The target is a STAS domain-containing protein from Nocardia.

Target sequence: MSSSRELPEPSNRSSMRPMDSLSVLVQREDMRSTAICMGEIDCATADQLYSAVIGALIDHTTETVEIDLTGVTFFGAAGLRVLSRLHDTAQRHSKTVTVDRISPAVRRVLAITGLEQLRHTPVRDGRL

Starting nanobody (VHH) sequence: EVQLVESGGGLVQAGGSLRLSCVASGINFRYRLLAWYRQPPGNERDWVATIFPGVTNVADSVKGRFTVSRDNAKNTLYLQMNSLEPEDTATYYCWDVDDEIWGQGTLVTVSS

Predicted structure:
Amino acid sequence: MSSSRELPEPSNRSSMRPMDSLSVLVQREDMRSTAICMGEIDCATADQLYSAVIGALIDHTTETVEIDLTGVTFFGAAGLRVLSRLHDTAQRHSKTVTVDRISPAVRRVLAITGLEQLRHTPVRDGRL
Amino acid sequence: EVQLVESGGGLVQAGGSLRLSCVASGINFRYRLLAWYRQPPGNERDWVATIFPGVTNVADSVKGRFTVSRDNAKNTLYLQMNSLEPEDTATYYCWDVDDEIWGQGTLVTVSS
Repeated sequence: MSSSRELPEPSNRSSMRPMDSLSVLVQREDMRSTAICMGEIDCATADQLYSAVIGALIDHTTETVEIDLTGVTFFGAAGLRVLSRLHDTAQRHSKTVTVDRISPAVRRVLAITGLEQLRHTPVRDGRL
Repeated sequence: EVQLVESGGGLVQAGGSLRLSCVASGINFRYRLLAWYRQPPGNERDWVATIFPGVTNVADSVKGRFTVSRDNAKNTLYLQMNSLEPEDTATYYCWDVDDEIWGQGTLVTVSS
């Protein structure tokens, strides 16, 4: 049973085992919020990202949430799924989620899956 | 544990149609990120289509000709290929993005 919490490694020294840690800082600016993400987005952290962004998105005054992924060092399939869930939720509340700024790790995953459309909440029309 | 099995490939004349199937076992298919790739002879694997809840997309080179879909009750992913052209000749692979698992592939040959 290895349930010990591991310290975040100093990233510039030795990344022999990237930690499943993610920090999300939400900053508000009028009717928009920015969720600034640092670290890794995987199965262990995906719910943390979802919860943080949803908390900002459902705020009565918020119309748009920008997710800044420039600090993301790992981005897996769980991240793609979270972005999809966030866009679906945003659309249901007539709000917008955008992902304008991404790291190379995120860009690669969006490219190899052909899912660049997940960078913006689409206009829903009931068709494919 | 997780297995993806493609079927439906074969020889078809240009202009024809085929429907590929990918049956998944060992997973709850409903929530999975799934993709179709193809590997033309002597070339790298190219992305063809991706599907997961609420989102689908196909490569520009096949847009309007190929449609990706799934049947959650049958745990099956489909690729409907219409108006086939000789450059569509390739081995087509199903890919489970979540677990990074590939199927064995099914060969599609389009003769002119």

Every structure here is modelled, and every effect on binding comes from a computed assessment of the interface rather than an experiment.

The first step, L33D, puts an acid in place of a CDR1 leucine that rests against the target's helical A77 and L80. The variant scores below the starting design, which remains the incumbent. No reliable pose emerges, probably because a carboxylate gives up its water for little return on this nonpolar patch.

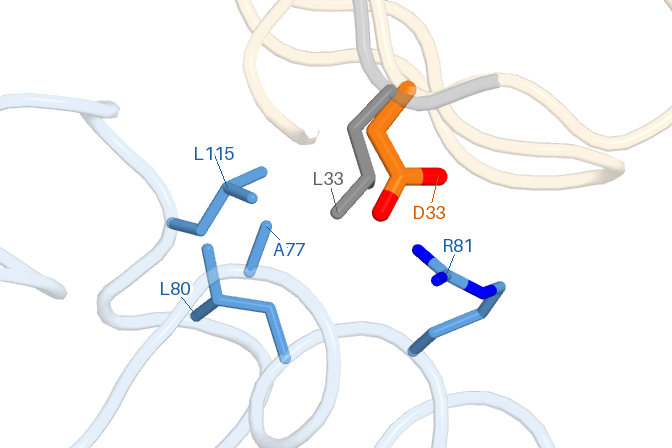
L33D laid onto the earlier pose, with the old side chain gray, the new one orange and target A77, L80, R81 and L115 blue. Here and below, any dashes link polar atoms that lie close in one sampled model; the text counts only contacts that most of the models share.

D98S replaces a CDR3 aspartate that touches target A77 and forms a salt bridge with target R81. The edit is predicted to be harmful. The binder's placement becomes uncertain, which suggests that the charge pair helps anchor it.

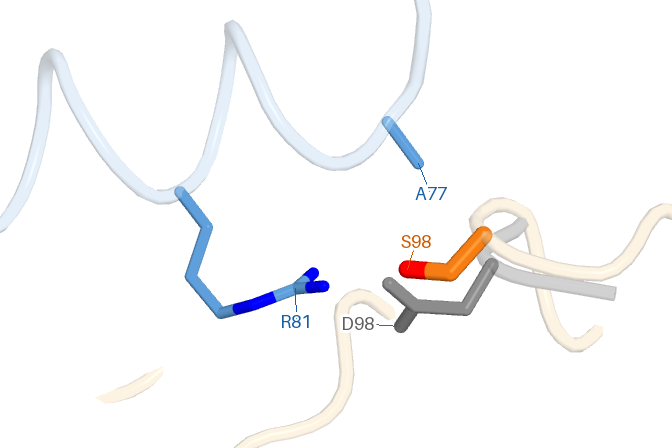
D98S superimposed on the earlier pose, beside target A77 and R81.

Next door, V97T adds polarity to a valine that only grazes target A77 and T113. This design is predicted to bind more weakly, and it has no dependable pose. Threonine is nearly the same shape as valine, so the cost may lie in partly burying a hydroxyl.

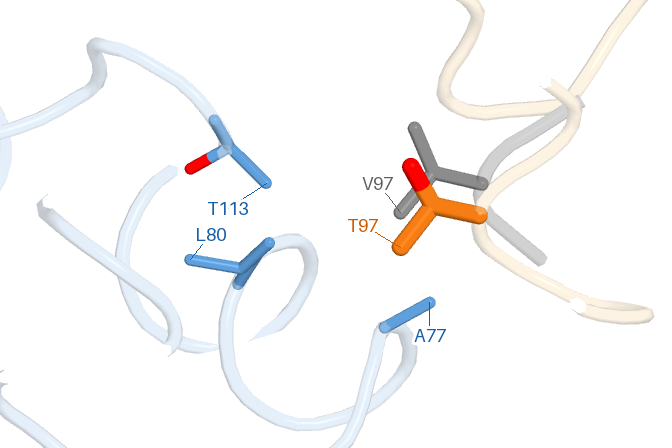
V97T with target A77, L80 and T113.

W95F shrinks the CDR3 aromatic that lies against target I112. It scores level with the incumbent and is not adopted. The phenylalanine makes no lasting target contact, so the tryptophan's packing seems to contribute little in this design.

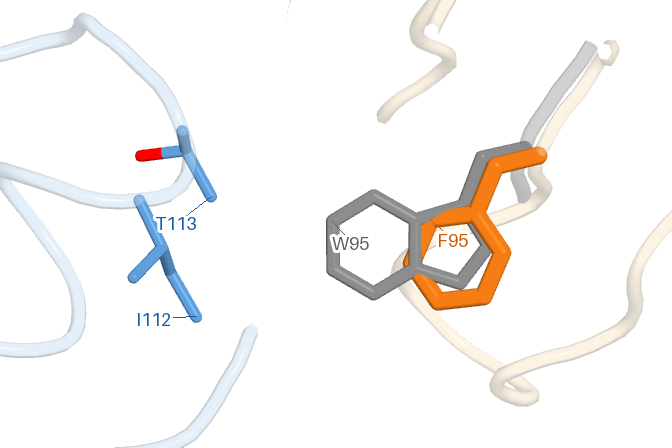
W95F near target I112 and T113.

In CDR2, F52S removes a ring that covers target S84 and L115. The result scores below the incumbent. The complex is no longer well defined, plausibly because serine is too small and polar to cover the target leucine.

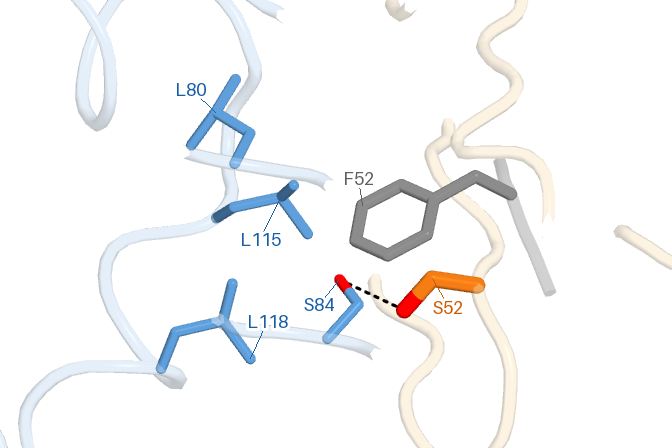
F52S among target L80, S84, L115 and L118.

T50L alters a CDR2 threonine that hydrogen-bonds to the backbone of target T113 and leans on target L115. Weaker binding is predicted, with no trustworthy pose. Leucine cannot make that hydrogen bond and may be too bulky so close to the target's main chain.

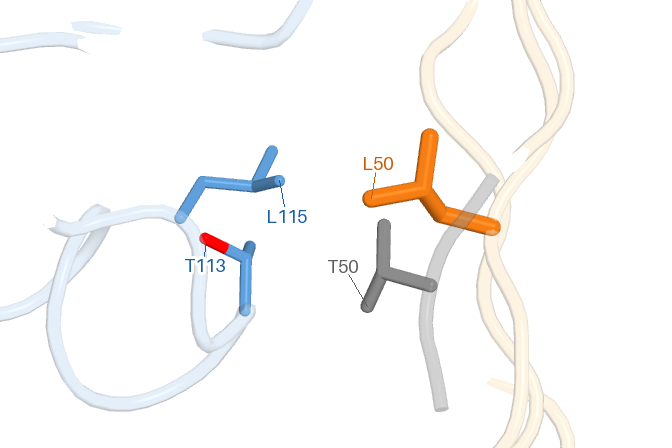
T50L next to target T113 and L115.

N57D turns a CDR2 amide, hydrogen-bonded to the backbone of target loop residue G114, into an acid. The change is predicted to be harmful and leaves the binding mode unresolved. If the asparagine donates to a backbone carbonyl, aspartate would fit the space but lack the necessary hydrogen.

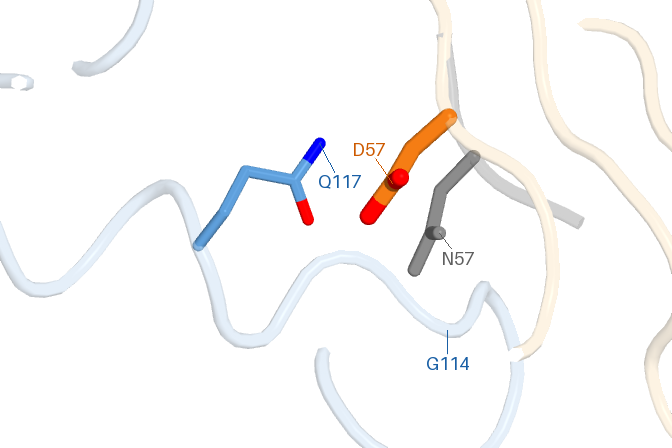
N57D with target G114 and Q117.

E100D shortens a CDR3 acid that has no stable contact with the target. The variant scores far above the starting design and becomes the incumbent. D100 has no stable target contact either, so the contacts do not explain the gain, though an effect on the loop's conformation is possible.

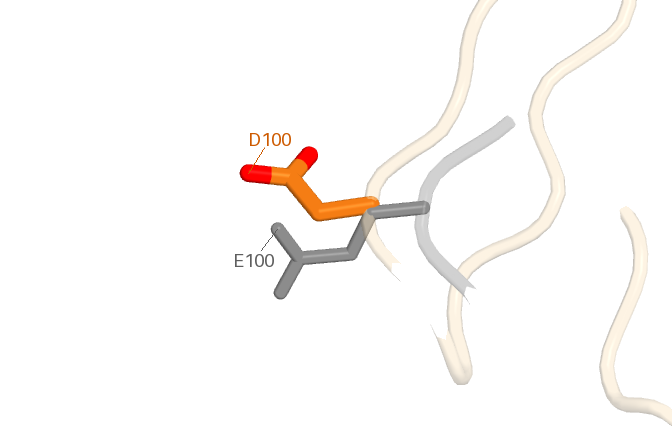
E100D, with no target residue close enough to draw.

D99A neutralizes the neighboring acid, which also lacks a steady partner on the target. It scores below the new incumbent. The alanine stays unengaged, while the backbone of binder Y31 gains a hydrogen bond to target R81 and binder D98 loses its packing against target A77. D99 may therefore help position CDR3.

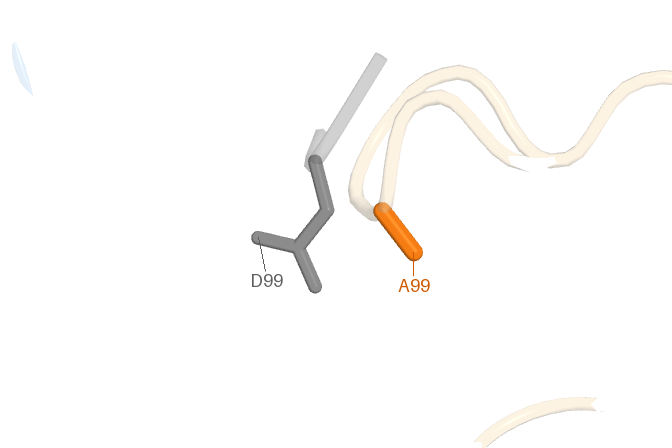
D99A, with no target residue in drawing range.

F52L returns to the CDR2 phenylalanine, which in the incumbent touches target R81, S84 and L115. The edit is predicted to be helpful and is carried forward with E100D. Leucine keeps the R81 and L115 contacts and gives up S84. Set beside the serine result, this suggests that the site needs a hydrophobic side chain but not a ring.

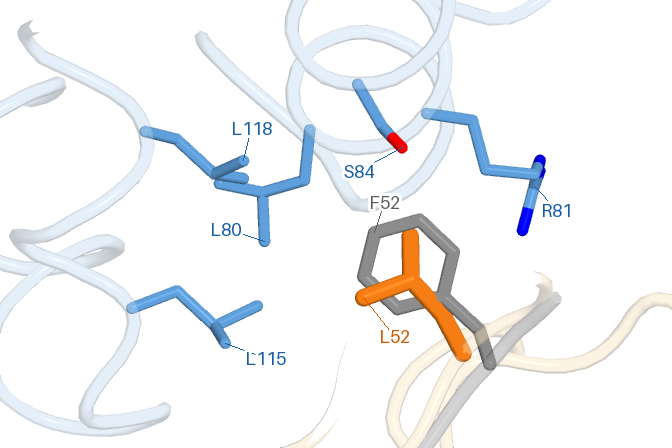
F52L among target L80, R81, S84, L115 and L118.

L33V/V55L trims the CDR1 leucine on target A77 and L80 and lengthens a CDR2 valine that only brushes target S84, L115, Q117 and L118. The design is predicted to bind much more tightly, and both edits join the incumbent. V33 retains its two partners, and L55 settles against target Q117 and L118. Binder L52 now reaches target L80 and binder W95 reaches target T113, although the backbone of binder T56 loses a hydrogen bond to target Q117. The surfaces appear to fit more closely, but neither edit can be credited alone.

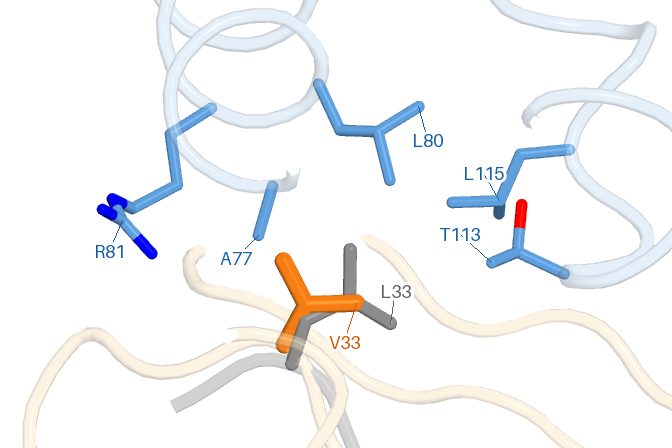
L33V with target A77, L80, R81, T113 and L115.

L55M swaps the leucine just placed on target Q117 and L118 for a more flexible, unbranched chain. It is predicted to be harmless but brings no gain, so leucine stays. Methionine holds the same contacts, and binder N57 adds packing against target Q117. Either hydrophobic chain seems long enough for this spot.

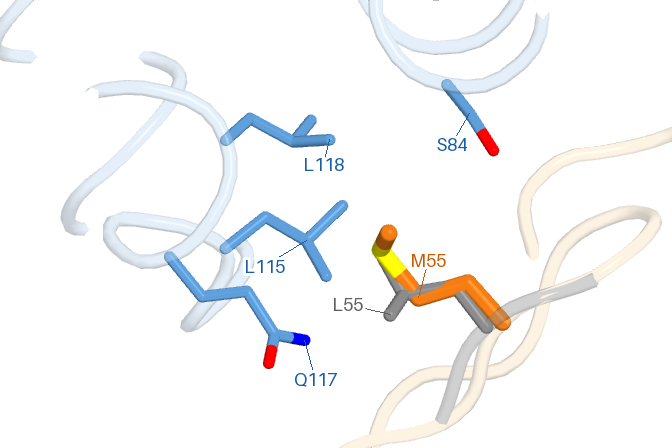
L55M beside target S84, L115, Q117 and L118.

D98Y puts an aromatic ring where the CDR3 aspartate meets target A77 and pairs with target R81. This step scores far below the incumbent. Tyrosine lies against target C43 and A77, but the salt bridge is gone and binder L52 loses touch with target L80. As with serine, the missing charge is a likely cause, and the new packing does not make up for it.

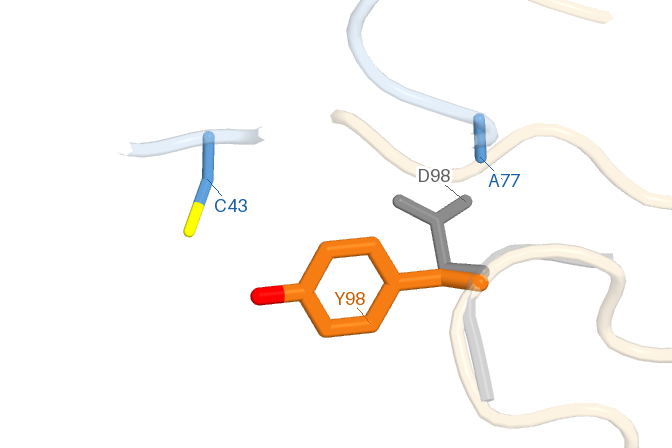
D98Y with target C43 and A77, the old binder laid onto the new pose.

Y31D changes a CDR1 residue whose backbone hydrogen-bonds to target R81. Predicted binding is about the same, and the incumbent stands. The bond survives, as expected of a main-chain contact, while target Q117 picks up a backbone hydrogen bond from binder T56 and packing from binder N57, to no net benefit.

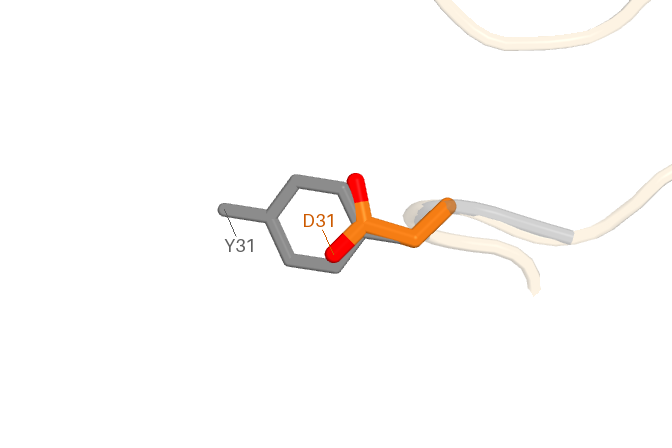
Y31D, with no target residue near enough to show.

V33R/L52P edits two hydrophobic positions: the valine on target A77 and L80, and the leucine on target L80, R81 and L115. The pair is predicted to be very harmful, and no convincing complex forms. Arginine brings bulk and charge to a nonpolar patch near target R81, and proline may distort CDR2. Either or both could be responsible.

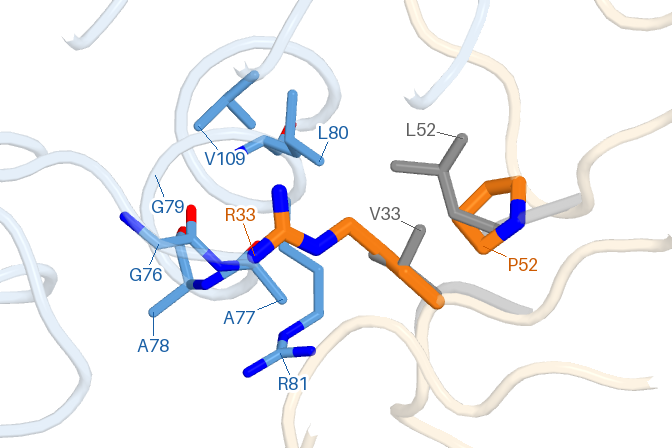
V33R/L52P laid onto the earlier pose, with target residues including A77, L80, R81 and V109.

N57T/D98G replaces both the asparagine bonded to the target's G114 backbone and the aspartate that meets target A77 and R81. Much weaker binding is predicted. T57 hydrogen-bonds to target Q117 instead, while G98 hardly reaches A77 and cannot form the salt bridge. The loss fits the other results at position 98, but this step cannot separate the two edits.

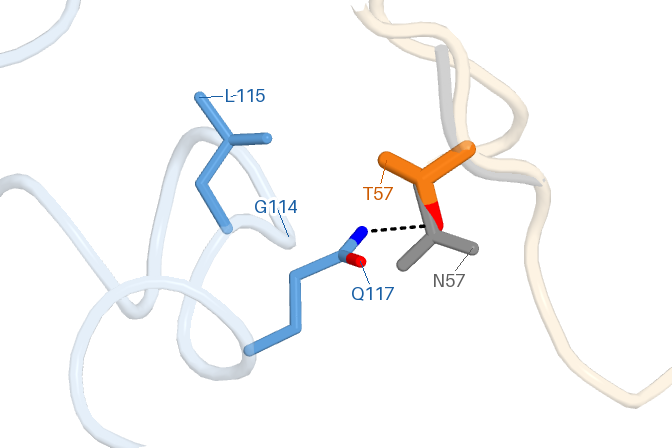
N57T with target G114, L115 and Q117, the old binder superimposed on the new pose.

Y31R tries a positive charge at the tyrosine whose main chain bonds to target R81. It scores on a par with the incumbent and is not kept. The backbone bond persists, and binder N57 gains contact with target Q117. With both charges tolerated, this side chain probably matters little to the interface.

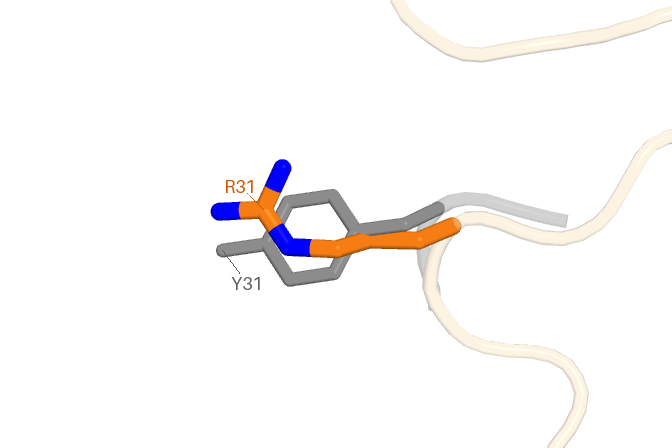
Y31R, with no target residue close enough to appear.

T50D introduces an acid at the threonine that bonds to the target's T113 backbone and touches its L115. The variant scores far below the incumbent and cannot be placed with confidence. Since leucine is also disfavored here, the site seems to call for threonine's combination of small size, neutrality and a hydroxyl.

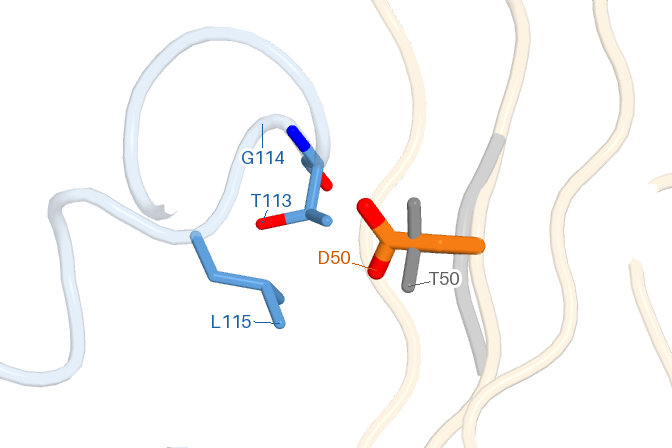
T50D laid onto the earlier pose, beside target T113, G114 and L115.

L52D places a carboxylate where leucine sits among target L80, R81 and L115. It is predicted to bind far more weakly, with no settled pose. Despite the nearby arginine, burying a charge against two target leucines is probably too costly, in line with the earlier serine result.

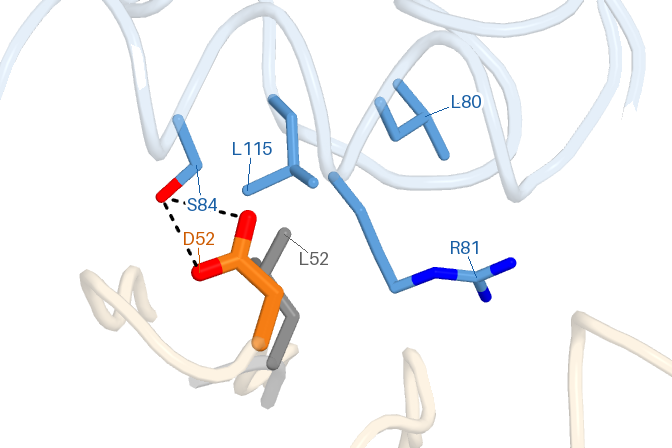
L52D among target L80, R81, S84 and L115.

The best design overall carries L33V/F52L/V55L/E100D. It scores far above the start, and its interface is predicted with confidence.

Final sequence: EVQLVESGGGLVQAGGSLRLSCVASGINFRYRVLAWYRQPPGNERDWVATILPGLTNVADSVKGRFTVSRDNAKNTLYLQMNSLEPEDTATYYCWDVDDDIWGQGTLVTVSS

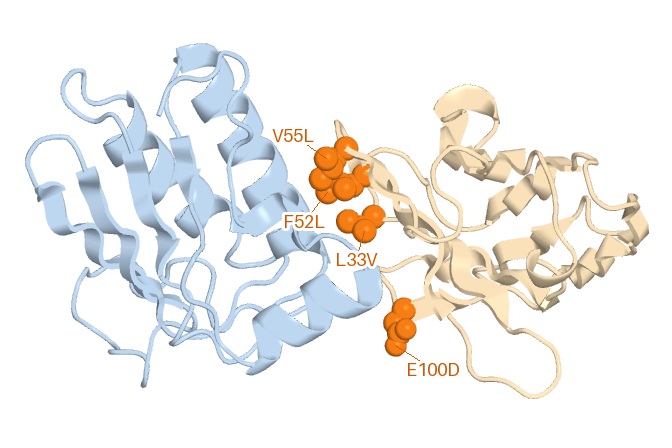
The whole final complex, with the target pale blue, the binder pale orange and the side chains that differ from the start as orange spheres.

The predictions favor a binder that covers the target's nonpolar A77, L80, L115 and L118 with aliphatic side chains: valine at 33 together with leucine or methionine at 55, and leucine at 52. They also favor neutral hydrogen-bonding groups along the target backbone from I112 to G114, supplied by binder T50 and N57 and by the untested framework residues Y37 and W47. In CDR3, the preferred residues are an aspartate at 98 to pair with target R81, a valine at 97 against target T113, and aspartates at 99 and 100, whose benefit appears to be indirect.

Binder position 31 accepts either charge, and position 95 accepts phenylalanine, at least in the starting design. The predictions argue against an acid at 33 or 57, a polar residue at 52 or 97, added bulk or charge at 50, and loss of the negative charge at 98.